The target was sterile alpha motif domain-containing protein 12-like, from Clupeocephala.

Target sequence: MSLPKRVSLWTMEDVFDWVKEKHPYQKSVLQLAIVKHDISGPPLLMMGEHQLERMGVKGEHLQDILLDILRLRVQEKLENINIFSGEGFYSLLLKR

Starting minibinder sequence: SREERERAVLEEIARLGQIQLDAVKAGDAPAESRRRWAAEAQRLHGLSQGNPALIDLAEVLYEVVDIAKDPKNFPDVIGMLERLLELVGKF

Modelled complex:
């Protein structure tokens, strides 16, 4: 897994590799859906229970996949906060 | 003033983050506590409107609650909350 690359910059190939590493038991279902729907990093971060169910993900694996997506989303938000605190949000909150 | 309101919300975010962190470090994130933390995070999210950094911070507080429902994720939750508190401290 390429930890330095922002998830928001992930291509469909990056998402494909992530699924292969993290969810090998759902690999076939998820990889087919990723290719069919052209899922890159940004759409992946927005995926919810309904989208995964429509793609054929079974309920027994659904929560694990949702939690891994939530991990990615939290990591992306913390990096946004870090960048914005260096660029301007720090000054928006503290500087007068 | 807007600045005073935003600082108060930031302080509440830090307080909730510390409460969650202490509990998860103690291995203690039962469903009742997680429901309470989620409700408080939602309230802070509403109070954060108009400030993208506060919105993102409140959303992290909300989302880690779901991650914490599986104890095998506690190390990740601890890392996320420690990072959040570090970032809040820079404001």
């Amino acid at each position: 897994m390429s930890l330095p690359k922002r998830v928001s910059l992930w291509t469909m190939e990056d998402v494909f590799d992530w699924v292969k590493e993290k969810h090998p038991y759902q690999k076939s279902v998820l990889q087919l859906a990723i290719v069919k729907h052209d899922i890159s990093g940004p759409p992946l971060l927005m995926m919810g229970e309904h989208q995964l169910e429509r793609m054929g993900v079974k309920g027994e694996h659904l929560q694990d996949i949702l939690l891994d997506i939530l991990r990615l989303r939290v990591q992306e938000k913390l990096e946004n906060i870090n960048i914005f605190s260096g660029e301007g949000f720090y000054s928006l909150l503290l500087k007068r | 003033s807007r600045e005073e309101r935003e600082r108060a919300v930031l302080e509440e975010i830090a307080r909730l983050g510390q409460i969650q962190l202490d509990a998860v470090k103690a291995g203690d994130a039962p469903a009742e506590s997680r429901r309470r933390w989620a409700a408080e995070a939602q309230r802070l999210h509403g109070l954060s409107q108009g400030n993208p950094a506060l919105i993102d911070l409140a959303e992290v507080l909300y989302e880690v609650v779901d991650i914490a429902k599986d104890p095998k994720n506690f190390p990740d939750v601890i890392g996320m909350l420690e990072r959040l508190l570090e970032l809040v401290g820079k404001f």

All structures and changes in binding described here were predicted by computation, and none was checked experimentally.

The first design made two substitutions in the binder, V60L and F91I. Val60, on helix 3, sat against target Val74, Lys77 and Leu78, while the terminal Phe91 contacted target Ile81, Ser85, Tyr90, Leu93 and Leu94. Predicted affinity was lower, and the starting sequence remained the working design. Leu60 lost target Val74, and Ile91 kept only target Tyr90 and Leu94. Both side chains were still hydrophobic, which suggested that shape mattered at one or both sites.

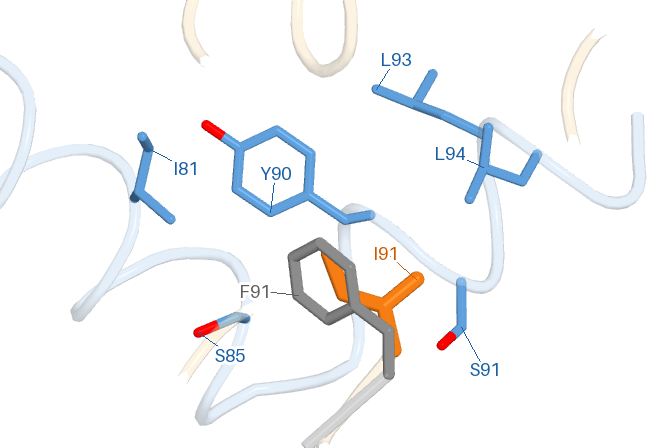
F91I near target Ile81, Ser85, Tyr90, Leu93 and Leu94, with the old side chain gray, the new one orange and target residues blue. Only one of the repeated predictions is pictured each time, with dashes for its possible hydrogen bonds; the text counts only contacts that most of the models share.

Next came L54Q and E59R, both on helix 3. Leu54 had rested on target Leu93, and Glu59 had formed a salt bridge with target Lys77. The pair gave higher predicted affinity and became the working design. Gln54 made no lasting contact, and Arg59 lay against target Lys77 without the bridge. Neither change explained the gain directly, although new contacts from binder Ile67 and Met80 to target Val74 and Gln75, respectively, may have helped.

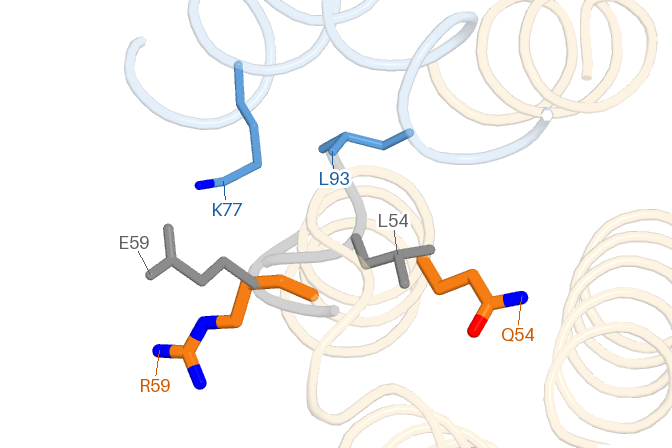
E59R and L54Q with target Lys77 and Leu93.

L57V and R59K altered the residues lying against target Ile81 and Lys77, respectively. Predicted affinity came out lower, and neither was kept. Both new side chains retained their partners, but binder Ile67 left target Val74 and binder Asp76 no longer packed against target Arg71, while other contacts formed. The shorter valine may have changed how the helix was seated, though its effect was not isolated.

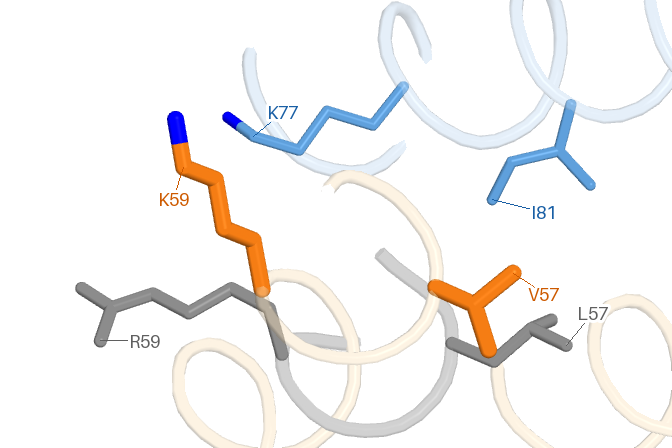
L57V and R59K beside target Ile81 and Lys77.

On helix 4, N73D and L84K replaced two residues with only glancing contacts: Asn73 with target Leu67 and Arg71, and Leu84 with target Leu78. This design had far lower predicted affinity and was dropped. It could not be placed reliably on the target, so its contacts were unknown. One possibility was that a charged lysine disrupted hydrophobic packing that supported helix 4.

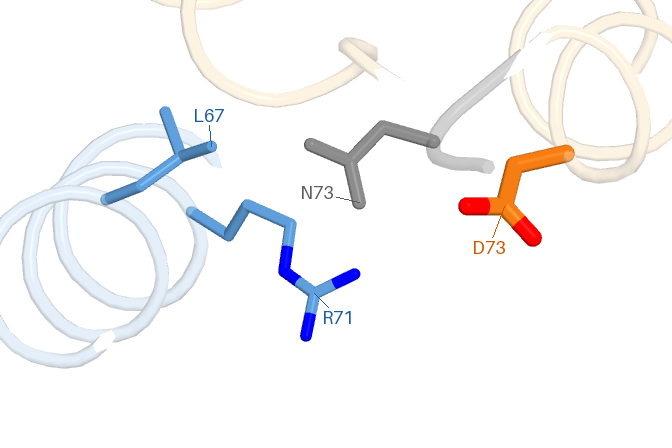
N73D overlaid on the working design's pose, near target Leu67 and Arg71.

N51F and K90Y introduced two aromatic rings. Asn51, in a loop, had brushed target Leu94, and Lys90 had hydrogen-bonded to target Asn82. Predicted affinity was much lower, leaving the working design unchanged. No dependable binding arrangement emerged to explain this. Bulky rings may have been a poor fit for one or both of these polar positions.

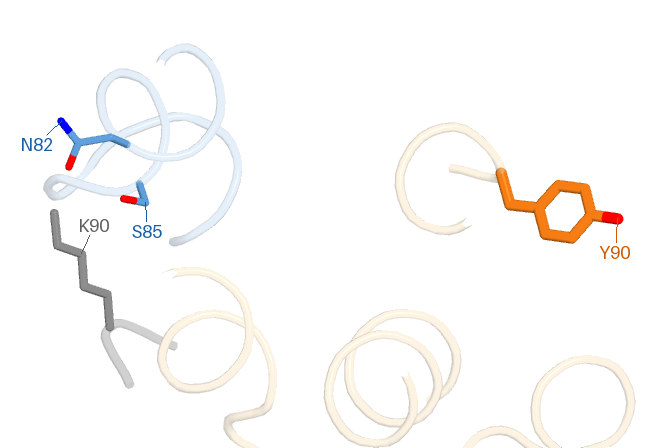
K90Y superimposed on the working design's pose, with target Asn82 and Ser85.

Another design paired V60L with K90R. Val60 had touched target Val74, Lys77 and Leu78, and Lys90 had bonded to target Asn82. The result was a far lower predicted affinity, and the pair was set aside. Leu60 lost target Leu78, Arg90 only grazed target Asn82 and Ser85, and binder Asp56 and Leu57 both came away from target Ile81. The larger leucine plausibly held helix 3 off the target surface.

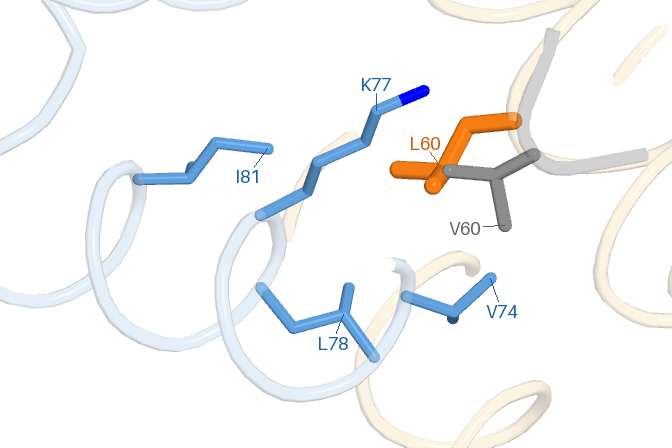
V60L among target Val74, Lys77, Leu78 and Ile81.

R59E restored the original glutamate beside target Lys77, while M80Y replaced a methionine that touched target Arg71, Val74, Gln75 and Leu78. Predicted affinity was higher, and both substitutions entered the working design. Glu59 regained its salt bridge to target Lys77, Tyr80 lay over target Val74 and Leu78, and binder Glu63 gained a bridge to target Arg73. Better charge pairing and a rigid ring on the hydrophobic patch could each have contributed.

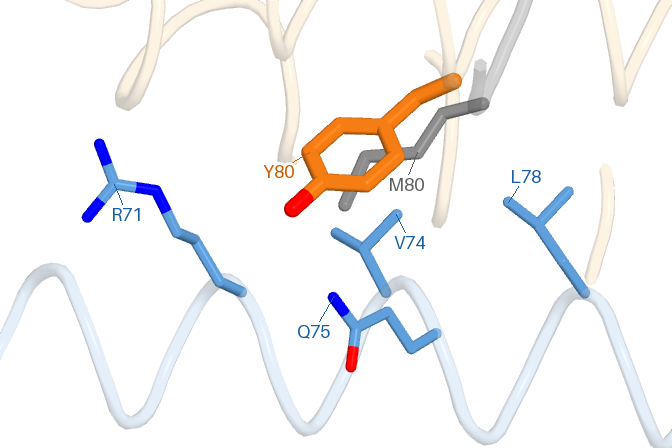
M80Y with target Arg71, Val74, Gln75 and Leu78.

E3N and K90M each removed a charge. Glu3, on helix 1, had no persistent target contact, whereas Lys90 bonded to target Asn82 and leaned on Ser85. Predicted affinity was far lower, so neither was retained. Asn3 also lacked a partner, and Met90 merely skimmed the two target residues. Methionine's side chain cannot donate a hydrogen bond, which probably accounted for part of the loss.

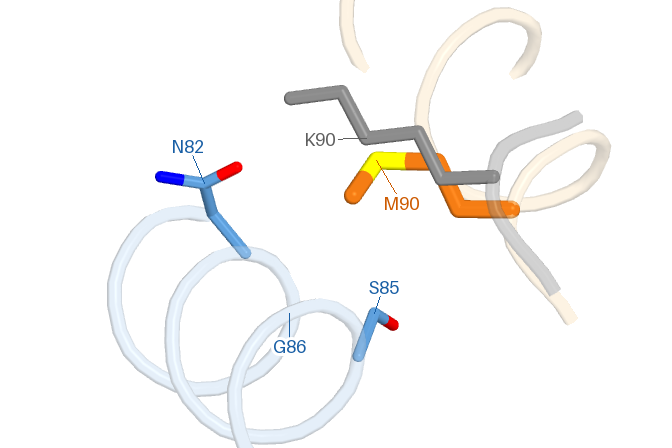
K90M near target Asn82, Ser85 and Gly86.

P52E was combined with K90R. Pro52 had lightly touched target Tyr90, and binder Lys90 had engaged target Asn82 and Ser85. Predicted affinity was about the same, and the working design stood. Glu52 found no stable partner, while Arg90 hydrogen-bonded to target Ser85 and Asn82, including the latter's backbone. Arginine seemed an acceptable donor here, though the extra bonds brought no net benefit in this pairing.

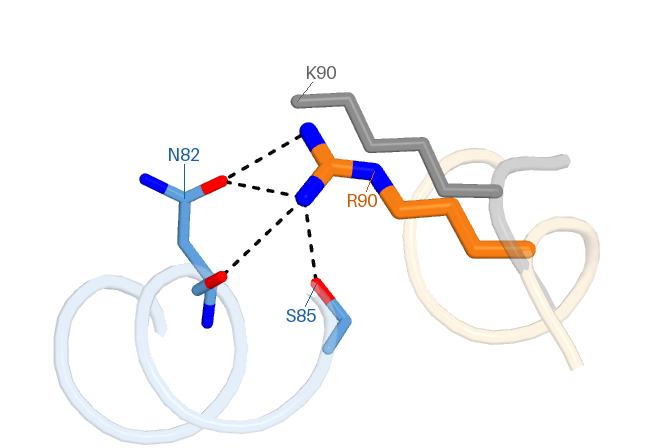
K90R beside target Asn82 and Ser85.

E3K and D76G removed two acidic side chains. Glu3 had no regular partner, but Asp76, on helix 4, formed a salt bridge with target Arg71. Much lower predicted affinity ruled this design out, and its position on the target was uncertain. Glycine cannot make that bridge and tends to destabilize helices, making it a plausible cause, although the charge reversal at position 3 could also have mattered.

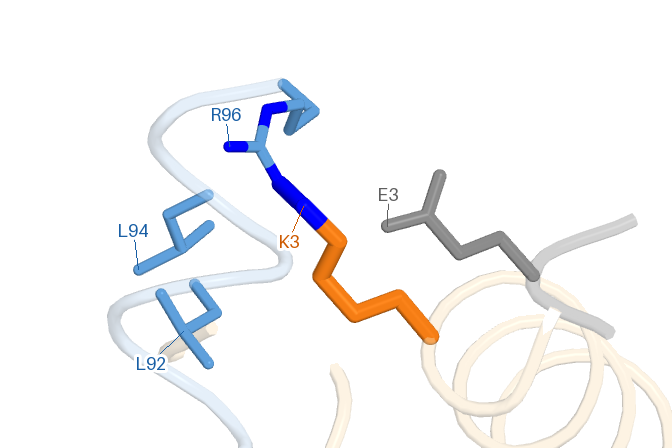
E3K with target Leu92, Leu94 and Arg96.

The next design carried E3D and R83I. Glu3 still lacked a steady contact, while Arg83 lay along target Leu78 and hydrogen-bonded to Asn82. Its predicted affinity was lower, and it was not adopted. Asp3 remained unengaged. Ile83 kept target Leu78 but could not bond to Asn82, and binder Lys90 lost its bond to that residue too. Leaving the target's amide without these donors was the likely cost.

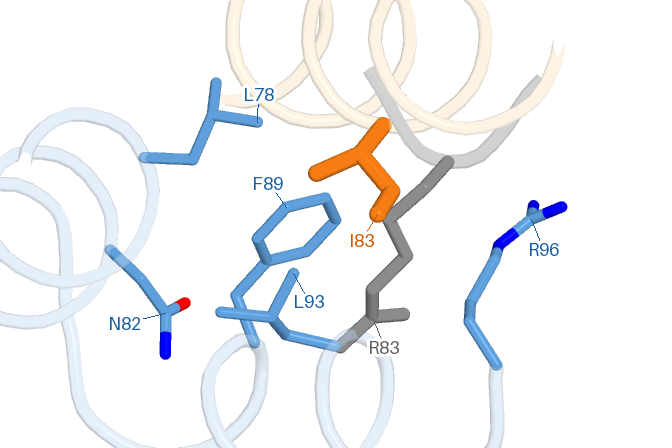
R83I with target residues including Leu78 and Asn82.

Y80E and L87Y changed the hydrophobic face of helix 4. Tyr80 had covered target Val74 and Leu78, and Leu87 had fitted against target Leu78, Ile81 and Asn82. Predicted affinity was far lower, and both were discarded. No trustworthy model of the complex resulted. A carboxylate facing nonpolar residues, an oversized ring at position 87, or both could have been responsible.

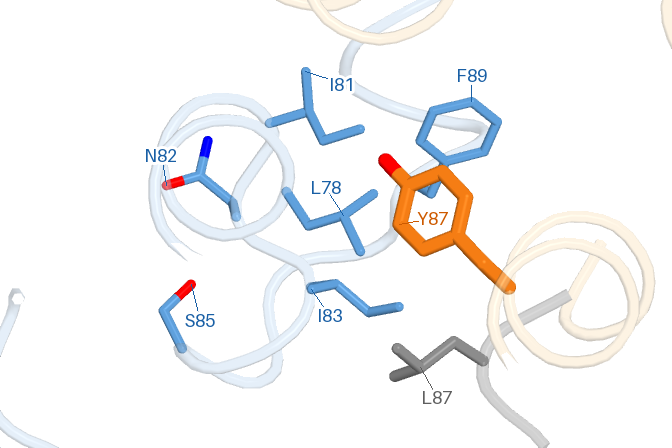
L87Y near target Leu78, Ile81, Asn82 and Ser85.

D66Y was then tried with K90R. Asp66 had only just reached target Leu70, and Lys90 had contacted target Asn82 and Ser85. The pair left predicted affinity essentially unchanged and was not carried forward. Tyr66 lay against target Leu67 and Leu70 and bonded to Gln63, while Arg90 bonded to target Asn82 and Ser85. The contacts did not explain why these additions yielded no gain.

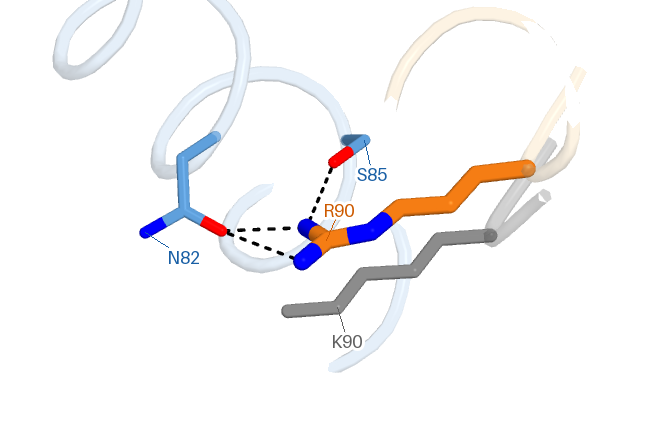
K90R and the neighboring target residues Asn82 and Ser85.

K90R also accompanied L84I. Leu84 had grazed target Leu78, with Lys90 again beside target Asn82 and Ser85. Here predicted affinity was lower, so the working design was kept. Ile84 still made only slight contact and Arg90 bonded to target Asn82, but binder Phe91 lost target Phe84. Since K90R had appeared in two neutral designs, suspicion fell on isoleucine, whose branching near the backbone may have disturbed helix packing.

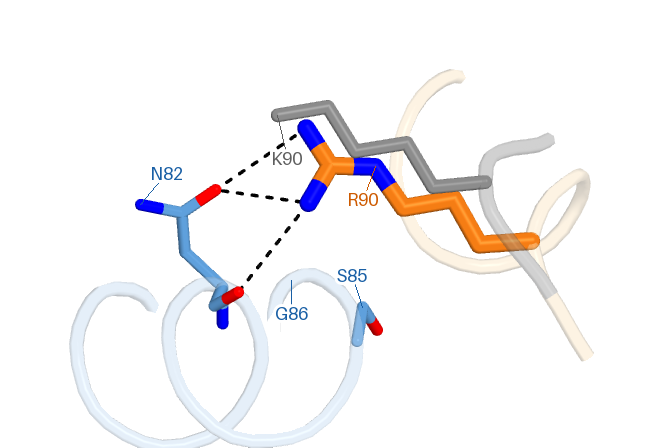
K90R with target Asn82, Ser85 and Gly86.

A53I and L84K replaced residues that lightly touched target Ile81 and Leu78, respectively. Predicted affinity proved much lower, and the design went no further. As with the earlier L84K design, no reliable placement was found. The repetition suggested that binder position 84 needed a nonpolar residue for structural support, though the lysine was never tested alone.

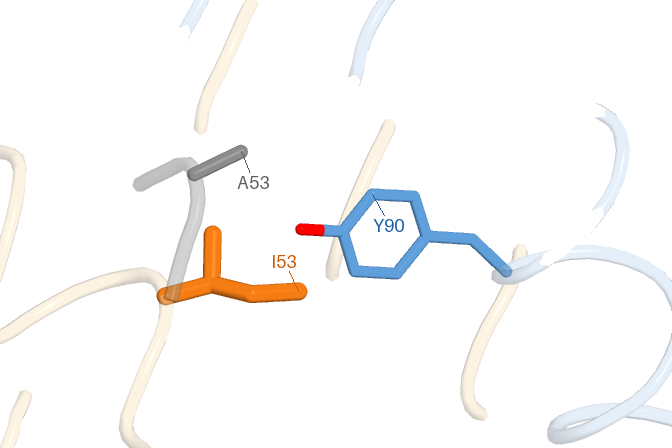
A53I laid onto the working design's pose, with target Tyr90.

E59Y and E63D altered the acidic pair on helix 3. Both glutamates had formed salt bridges with target Lys77, and Glu63 had also bridged to target Arg73 and touched Leu70. With lower predicted affinity, this design was passed over. Tyr59 scarcely reached target Lys77, while Asp63 kept that bridge and touched target Leu70 and Val74 but lost Arg73. Less charge and shorter reach probably suited this basic patch less well.

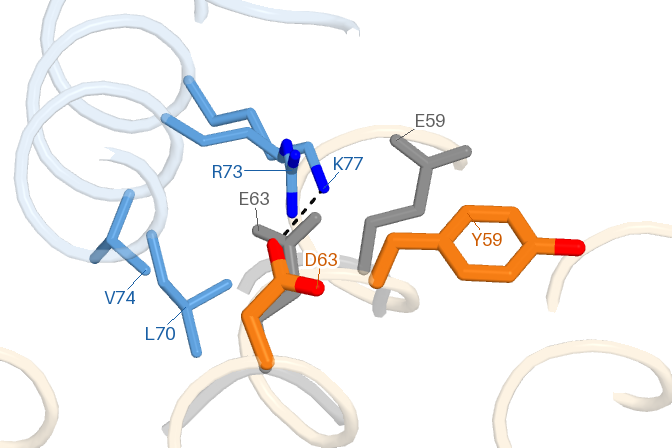
E63D and E59Y with target Leu70, Arg73, Val74 and Lys77.

D56Q and D76E each lengthened a side chain by one carbon. Asp56 had rested against target Ile81, and Asp76 had bridged to target Arg71. Predicted affinity was higher, making this the working design. Gln56 contacted target Lys77, Asn80 and Ile81, with a hydrogen bond to Asn80. Glu76 kept its bridge and added packing against target Arg71, and binder Tyr80 gained a bond to target Gln75. Extra reach plausibly helped at either site or both.

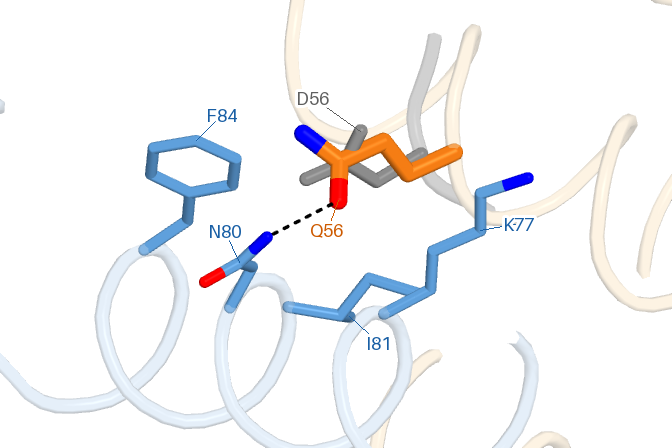
D56Q among target Lys77, Asn80, Ile81 and Phe84.

E63F and R83T replaced the glutamate that bridged to target Arg73 and Lys77 and the arginine that touched target Leu78 and bonded to Asn82. They gave lower predicted affinity and were not kept. Phe63 spread over target Leu70, Arg73, Val74 and Lys77, and Thr83 retained only target Leu78. The ring's packing apparently did not make up for the lost salt bridges and hydrogen bond.

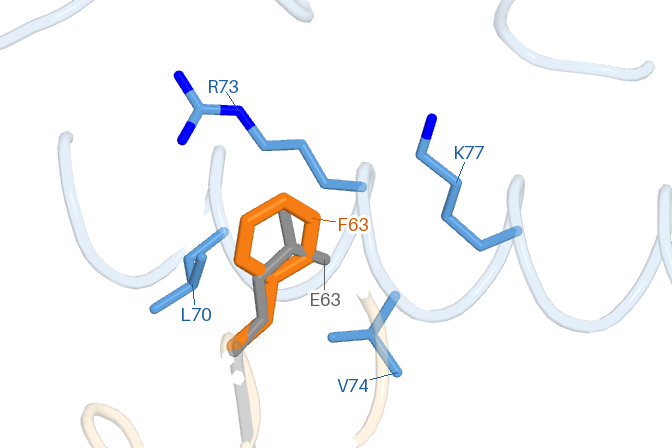
E63F beside target Leu70, Arg73, Val74 and Lys77.

The best design overall carried L54Q, D56Q, D76E and M80Y, and its predicted affinity was far higher than that of the start.

Final sequence: SREERERAVLEEIARLGQIQLDAVKAGDAPAESRRRWAAEAQRLHGLSQGNPAQIQLAEVLYEVVDIAKDPKNFPEVIGYLERLLELVGKF

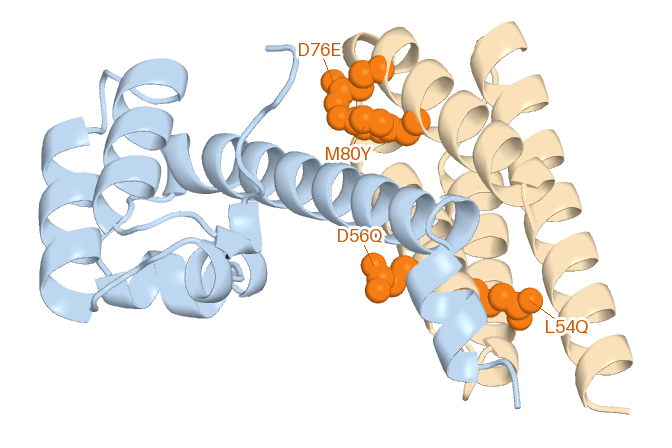
The final complex, with the target pale blue, the binder pale orange and side chains that differ from the start as orange spheres.

Taken together, the predictions favored a binder whose helices 3 and 4 covered the target's helical surface from Leu67 to Ser85. Binder Leu57, Val60, Val64, Ile67, Tyr80, Leu87 and Phe91 supplied the nonpolar face, meeting target Leu67, Leu70, Val74, Leu78, Ile81 and Phe84. The preferred designs had a compact valine at 60, leucines at 57 and 87, aromatic rings at 80 and 91, and a leucine at 84 despite its slight contact.

Around that face, the predictions favored polar side chains with long reach: Glu63 for target Arg73 and Lys77, Glu76 for target Arg71, Gln56 for target Asn80 and Arg83 for target Asn82. Lysine or arginine at binder position 90 suited target Asn82 and Ser85. Glu59 complemented target Lys77, although one design improved without that bridge.

Because substitutions came in pairs, these preferences remained inferences. The predictions argued against leucine at binder position 60, glycine at 76, glutamate at 80, lysine at 84, tyrosine at 87, and giving up Glu63 or the long, basic donors at 83 and 90.